The binder covered a surface of a methylmalonyl-CoA epimerase from unclassified Gammaproteobacteria where a helix near the C-terminus lies alongside several strands and loops. This surface mixes aromatic and aliphatic side chains with polar and charged ones.

The target sequence was: MKPSFPGVFQYAYFVDNIEQAATQFSTLLGAGPFFVAKHHKTEQFWYRNEPIEADVSYAFAYAGDAQIQLIEQHDETPSIYRDMFAPGTFGLHHVARLVEDYASAKGELSSAGFELACELHADGVWAAYFDTRSAIHCYTEVHSISDNILATFDRWRTANRDFEPGQSALFGTSRSN

The starting design, a helical minibinder of 66 residues, was: MRERLKRKIEKFREIIEEAKERGENINFYSLFNFFFDLRDEILAAGDSELLEELNEAYREYEEAFR

This is the structural model for those sequences.
């Protein structure tokens, strides 16, 4: 199976606080502005085959061609983030690929012996998270494609090209000019 | 053109209010793309008053889903 897009498109970090992390990623990597989906709810969500959905917020930005995702969990619900990070610890959680053939991409990871740890349907797309820590020290997400998602990612990438030093790291804050 | 743009801002608010009333999630990517398509149209029109109105509607969305 050959990918329809360049390999990894997203690097996702589990963080203590999105605003603080966004500021650090902006300062260190030029990532920004970050677009926040607070307390994101999905249409369908499974954690280890149970309908258990943790209360998480996401933030997304580009640093050049790399998409950075920040993830903050607000509760103690079991999750793939809590599975990886002990209380009070944070870091890179997963890398993601955009795939045209979602079922085939999932099948490749399952056939290689990796566990499907989480799957969701939201915002017109599917995402599946495989526990690949034994091989690459993080989870691997396969993410389906829609026209909306591609347009969104292009807008986020474009926003980074226009992002200037000193601007607020979060889109829509009072420091926006 | 201004009337059509104002109507789109009203539509953006209606989507948010309907979701609030029903306790339903909003398709984040669709809402985001609606917002930015509209923002691009307003910027092309050079209408700073409508741009501020749209930005206010976006802040209302952020407050509603805190």
């Amino acid at each position: 199976m050959k990918p329809s897009f360049p390999g990894v498109f997203q690097y996702a970090y589990f963080v203590d606080n999105i605003e603080q992390a966004a500021t650090q990623f902006s300062t260190l990597l030029g990532a920004g502005p970050f677009f926040v989906a607070k307390h994101h709810k999905t249409e369908q969500f499974w954690y280890r085959n149970e309908p258990i959905e943790a209360d998480v917020s996401y933030a997304f930005a580009y640093a050049g061609d790399a998409q950075i995702q920040l993830i903050e969990q607000h509760d103690e619900t079991p999750s793939i983030y809590r599975d990886m990070f002990a209380p009070g610890t944070f870091g890179l959680h997963h890398v993601a690929r955009l795939v045209e053939d979602y079922a085939s991409a999932k099948g490749e990871l399952s056939s290689a012996g990796f566990e499907l740890a989480c799957e969701l349907h939201a915002d017109g797309v599917w995402a599946a998270y495989f526990d690949t820590r034994s091989a690459i020290h993080c989870y691997t997400e396969v993410h389906s494609i829609s026209d909306n998602i591609l347009a969104t990612f292009d807008r986020w990438r474009t926003a980074n090209r226009d992002f200037e030093p000193g601007q607020s790291a979060l889109f829509g804050t009072s420091r926006s000019n | 053109m201004r009337e059509r743009l104002k109507r789109k801002i009203e539509k953006f608010r209606e989507i948010i209010e309907e979701a609030k009333e029903r306790g339903e999630n909003i398709n984040f990517y669709s809402l985001f793309n609606f917002f930015f398509d509209l923002r691009d149209e307003i910027l092309a029109a050079g209408d700073s008053e409508l741009l501020e109105e749209l930005n206010e509607a976006y802040r209302e969305y952020e407050e509603a889903f805190r």

All structures and effects described here were computed, with each outcome decided by a prediction of the interface and none by an experiment. Mutations were made in the binder, and each trial was compared with the working design, the best found up to that point. The starting design could not be placed on the target with confidence.

In trial 1, Y29G + Y58I made the modelled interaction weaker. The mutations removed aromatic rings from the binder's second and third helices, and neither version had a reliable pose. Glycine tends to destabilize helices, but there were no contacts to explain the result. Both mutations were discarded.

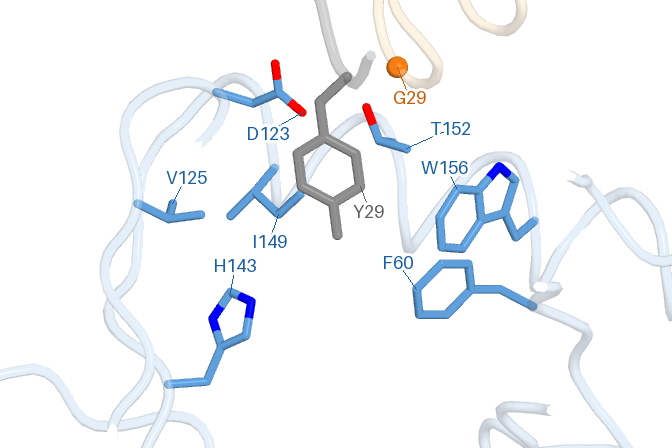
Y29G near target Phe60, Asp123, Ile149 and Trp156, with the old side chain in gray, the new one in orange and target residues in blue. Here and below, any dashes link polar atoms that lie close in one sampled model; the discussion ignores those that don't recur across predictions.

Trial 2 introduced N25H, and predicted affinity was essentially unchanged. The new histidine, in the loop before the second helix, hydrogen-bonded to the backbone of target Lys41 and lay against Lys41, Thr42, Glu43 and Ala122. Although the parent had lacked a defined pose, these contacts brought no overall advantage, and Asn25 was retained.

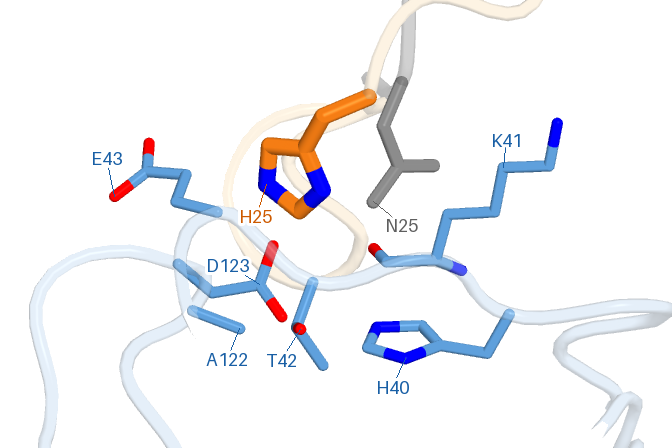
N25H beside target Lys41, Thr42, Glu43 and Ala122.

The combination N27A + F28K + F36L, in trial 3, came out behind in the prediction. It shortened a polar loop residue and replaced rings in the second helix with a charged side chain and a smaller aliphatic one. The binder still had no dependable placement, so the loss could not be traced to any contact or single mutation. The starting sequence remained the working design.

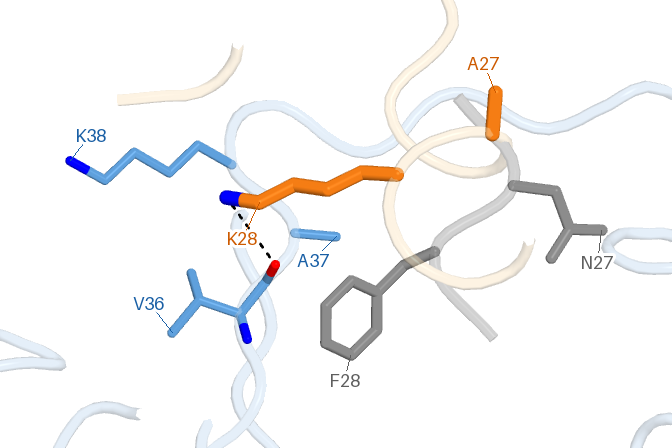
F28K and N27A near target Val36, Ala37 and Lys38, with the old binder superimposed on the new pose.

With Y29F + E62L in trial 4, the modelled interaction became stronger, and a defined pose emerged. Binder Phe29 rested against target His40, Phe60, Asp123 and Trp156, a largely aromatic environment suited to a phenyl ring. Leu62, in the third helix, hydrogen-bonded through its backbone to target Lys38. Both mutations made the binder less polar, but their contributions were not separated. The pair was carried forward.

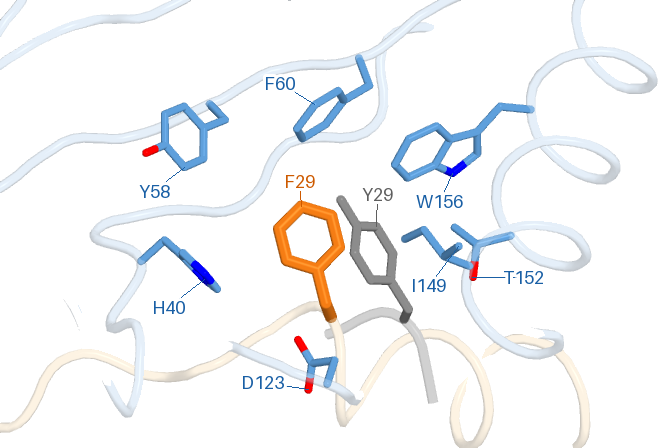
Y29F among target His40, Phe60, Asp123 and Trp156.

Trial 5 combined F36W + N55Y + L62G, and predicted affinity increased. Binder Trp36 touched the same target residues as the phenylalanine had, Phe35, Arg155 and Phe171, but offered them a larger ring. Asn55 had made no consistent contact, whereas Tyr55 reached from the third helix to target Phe171 and Gly172. Gly62 preserved the backbone hydrogen bond to Lys38.

Elsewhere, binder Phe28 gained contact with target Phe35, while Tyr58 lost contact with Gly172. Hydrogen bonds from binder Asn25 and Ile26 to target Asp55 and His39, respectively, also disappeared. Added aromatic surface around Phe171 plausibly outweighed these losses, although this trial alone could not apportion the gain. All three mutations entered the working design.

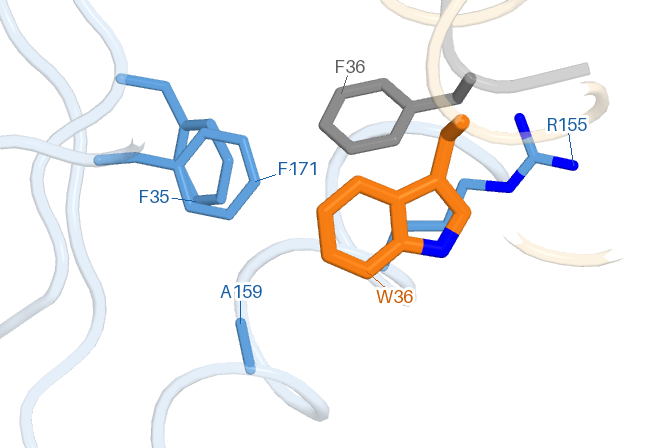
F36W beside target Phe35, Arg155, Ala159 and Phe171.

The reversion F29Y, in trial 6, was expected to enhance affinity. Phe29 had by then contacted target His40, Phe60, Asp123, Ile149 and Trp156. Tyr29 left His40 and Phe60, kept the others, and added Asn148 and Thr152 on the target helix. Nearby, binder Asn27 moved its hydrogen bond to the backbone of Asp123, Asn25 switched from the backbone of His39 to that of Thr42, and Phe28 lost contact with target Phe35.

The hydroxyl may have suited this more polar setting, though no hydrogen bond from it was identified. Tyrosine had also been present in the starting design, so it was evidently not enough to establish a pose by itself. The reversion was kept.

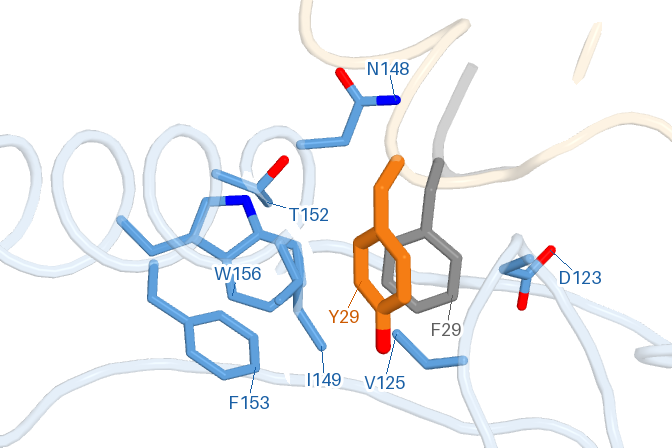
F29Y with target Asp123, Asn148, Ile149, Thr152 and Trp156.

In trial 7, W36F made the modelled interaction much weaker. The smaller ring still met target Phe35, Arg155 and Phe171, and binder Tyr29 gained a backbone hydrogen bond to Thr152. However, binder Phe32 lost contact with Arg155, and Asn27 lost its bond to the Asp123 backbone. The broader indole probably filled this site better and steadied neighboring contacts. The result suggested that F36W had contributed to the gain in trial 5, and Trp36 stayed.

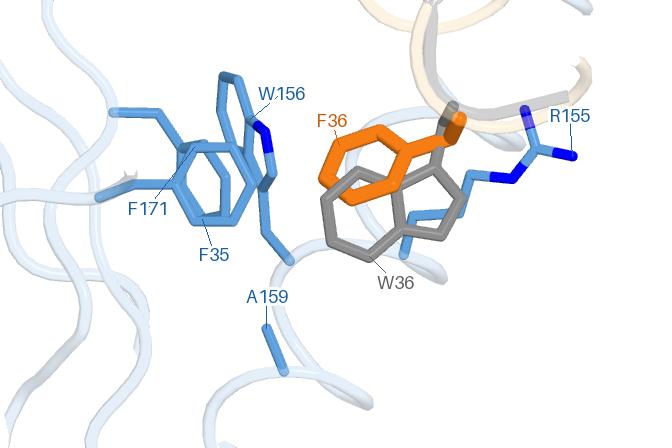
W36F near target Phe35, Arg155, Trp156 and Phe171.

F65Q, tested in trial 8, came out ahead in the prediction. Phe65, near the binder's C-terminus, had only grazed target Lys38 and His39. Gln65 lay against Lys38 and hydrogen-bonded to its backbone. A flexible amide appeared better suited to this polar loop than a ring with little to cover, and the mutation was adopted.

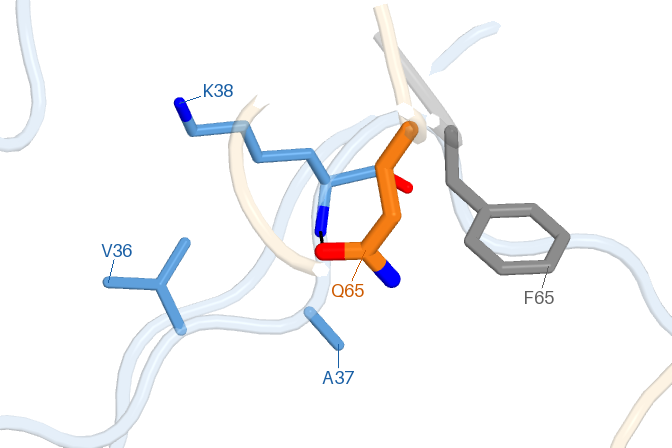
F65Q beside target Val36, Ala37 and Lys38.

Trial 9 applied W36F to the design containing Gln65, and predicted affinity decreased sharply. The ring again kept its partners, and again the Asn27 bond to Asp123 and the Phe32 contact with Arg155 were lost. Binder Tyr55 also parted from target Asn177. A new salt bridge from binder Asp40 to Arg155 and a hydrogen bond from Asn25 to the target Lys41 backbone did not compensate. Tryptophan was thus preferred in both backgrounds and was retained.

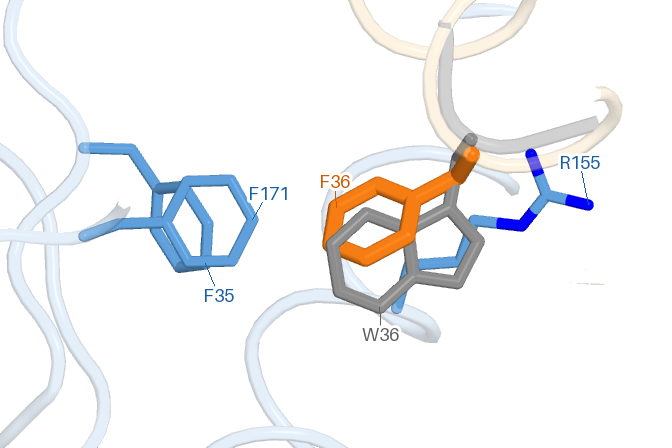
W36F with target Phe35, Arg155 and Phe171.

The F32L + R59K variant of trial 10 was expected to be a far weaker binder. Binder Phe32 had sat among target Phe35, Thr152, Arg155 and Trp156, and Arg59 had touched Gly172. Afterward, no reliable pose remained. Loss of the well-surrounded ring seemed a likelier cause than the exchange of one basic residue for another, but the two were not separated. Neither was kept.

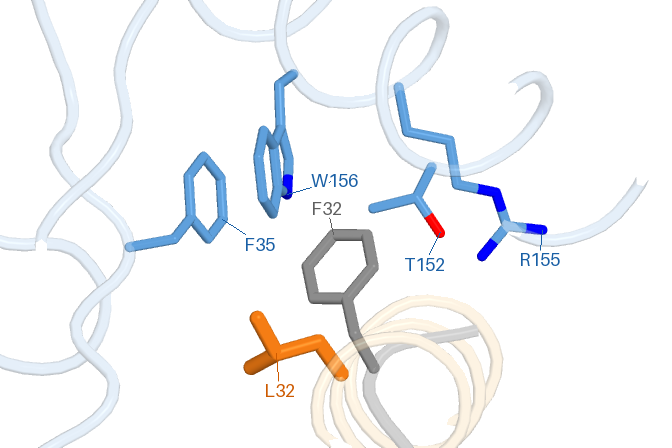
F32L among target Phe35, Thr152, Arg155 and Trp156.

In trial 11, F28H fell far behind in the prediction. Binder Phe28 had contacted target Val36, Ala37, Phe60 and Trp156, with a backbone hydrogen bond to Asp123. His28 retained only Ala37. Binder Asn27 also lost its bond to Asp123, Tyr29 its contact with Asn148, and Tyr55 its contact with Asn177. The smaller, more polar imidazole was probably a poor match for this hydrophobic site, and Phe28 remained.

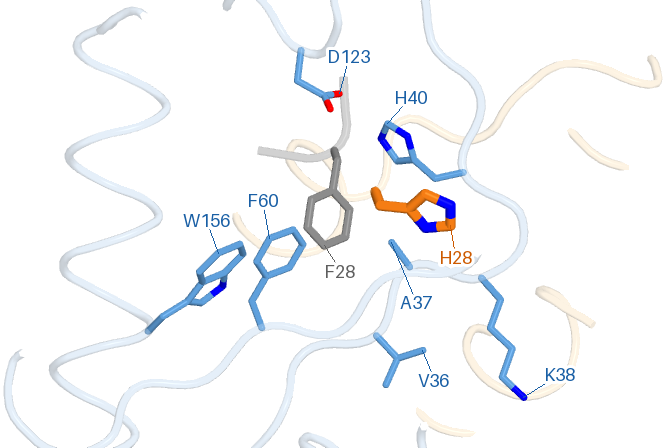
F28H near target Val36, Ala37, Phe60, Asp123 and Trp156.

Trial 12 tested F32Y, which was expected to reduce affinity greatly. The contacts with target Phe35, Thr152, Arg155 and Trp156 gave way to an uncertain placement of the whole binder. Since only a hydroxyl had been added, the site may have lacked either room or a polar partner for it. Together with trial 10, this suggested a close fit to phenylalanine, which was retained.

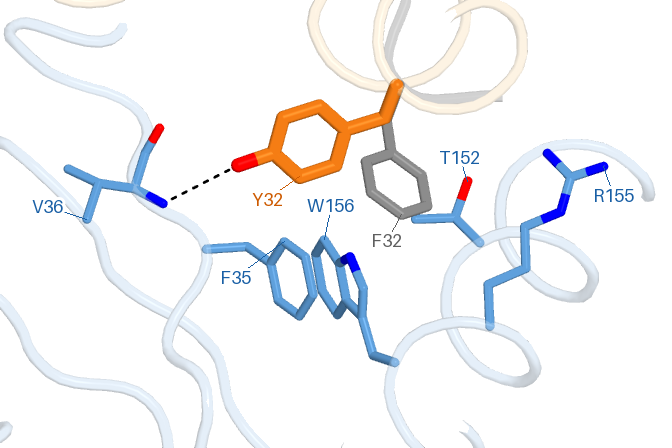
F32Y with target Phe35, Val36, Thr152, Arg155 and Trp156.

Under F28I + Y29W + N33K, in trial 13, the modelled interaction weakened severely, and the pose was no longer defined. The mutations reshaped both binder rings adjoining target Trp156. They also removed Asn33, which had hydrogen-bonded to target Thr152, Arg155 and the Asn148 backbone. Lysine could not reproduce an amide's bonding pattern and may have been repelled by Arg155. Any of the changes could have been responsible, and all were rejected.

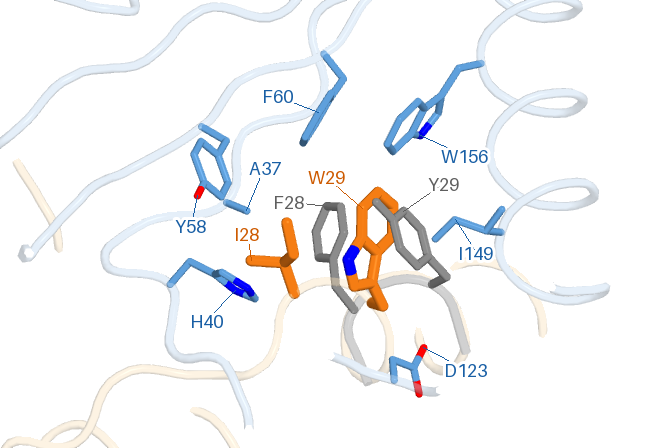
Y29W and F28I near target Ala37, Phe60, Asp123, Ile149 and Trp156.

Y58K, in trial 14, caused a large decrease in predicted affinity. Binder Tyr58 had rested against target Phe171, and the lysine variant could not be placed reliably. A flexible, charged chain presumably could not replace the ring's flat surface. This agreed with trial 1, although isoleucine had been tested there only alongside another mutation. Tyr58 was kept.

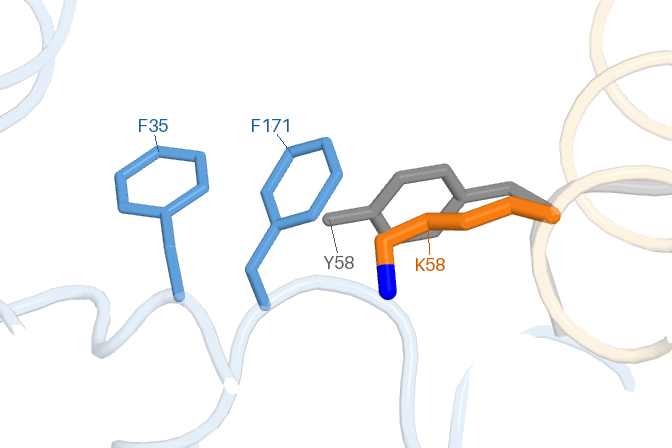
Y58K beside target Phe35 and Phe171.

In trial 15, G62L gave a design expected to be a stronger binder. Gly62 by then made only marginal contact with target Lys38, and Leu62 restored the backbone hydrogen bond. Binder Tyr58 regained contact with target Gly172, while Arg59 lost it. Because the restored bond did not involve the side chain, leucine may have acted by stabilizing the third helix. The gain in trial 5 had therefore possibly come despite L62G. Leu62 was accepted.

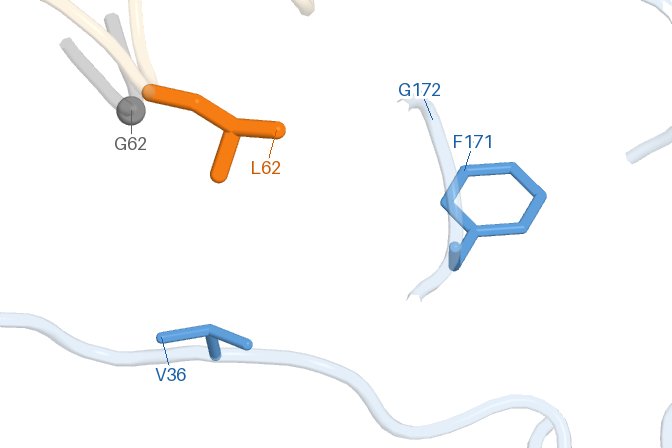
G62L near target Val36, Phe171 and Gly172.

This last variant was the best overall, with a confidently modelled interface and a predicted affinity far above that of the starting design. Its net mutations were F36W + N55Y + E62L + F65Q.

The final sequence was: MRERLKRKIEKFREIIEEAKERGENINFYSLFNFFWDLRDEILAAGDSELLEELYEAYREYLEAQR

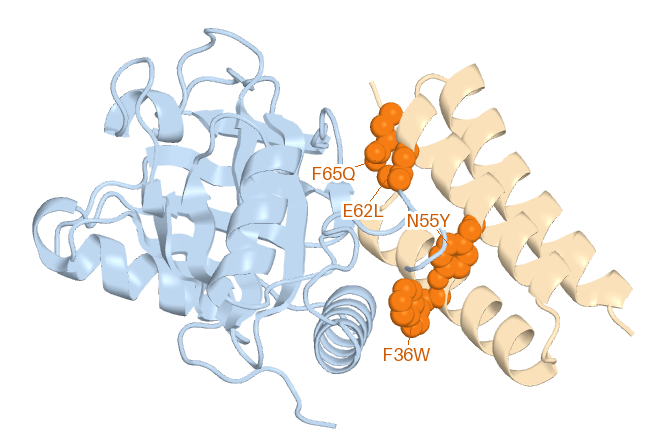
The final complex, with the target in pale blue, the binder in pale orange and side chains differing from the start as orange spheres.

Overall, the predictions favored a closely fitted aromatic face on the binder's second helix: Phe28 against target Val36, Ala37, Phe60 and Trp156; Tyr29 against Asp123 and the target helix; Phe32 among Phe35, Thr152, Arg155 and Trp156; and Trp36 against Phe35, Arg155 and Phe171. On the third helix, Tyr58 and Tyr55 covered target Phe171, although Tyr55 was never tested alone. Near target Lys38, leucine was preferred to glycine at position 62, and glutamine to phenylalanine at 65. Binder Asn27 and Asn33 supplied hydrogen bonds and Asp37 formed a salt bridge with target Arg155, but their individual importance was not established. The changes to avoid, according to the predictions, were a smaller polar ring at 28, an added hydroxyl at 32, a smaller ring at 36 and lysine in place of the ring at 58.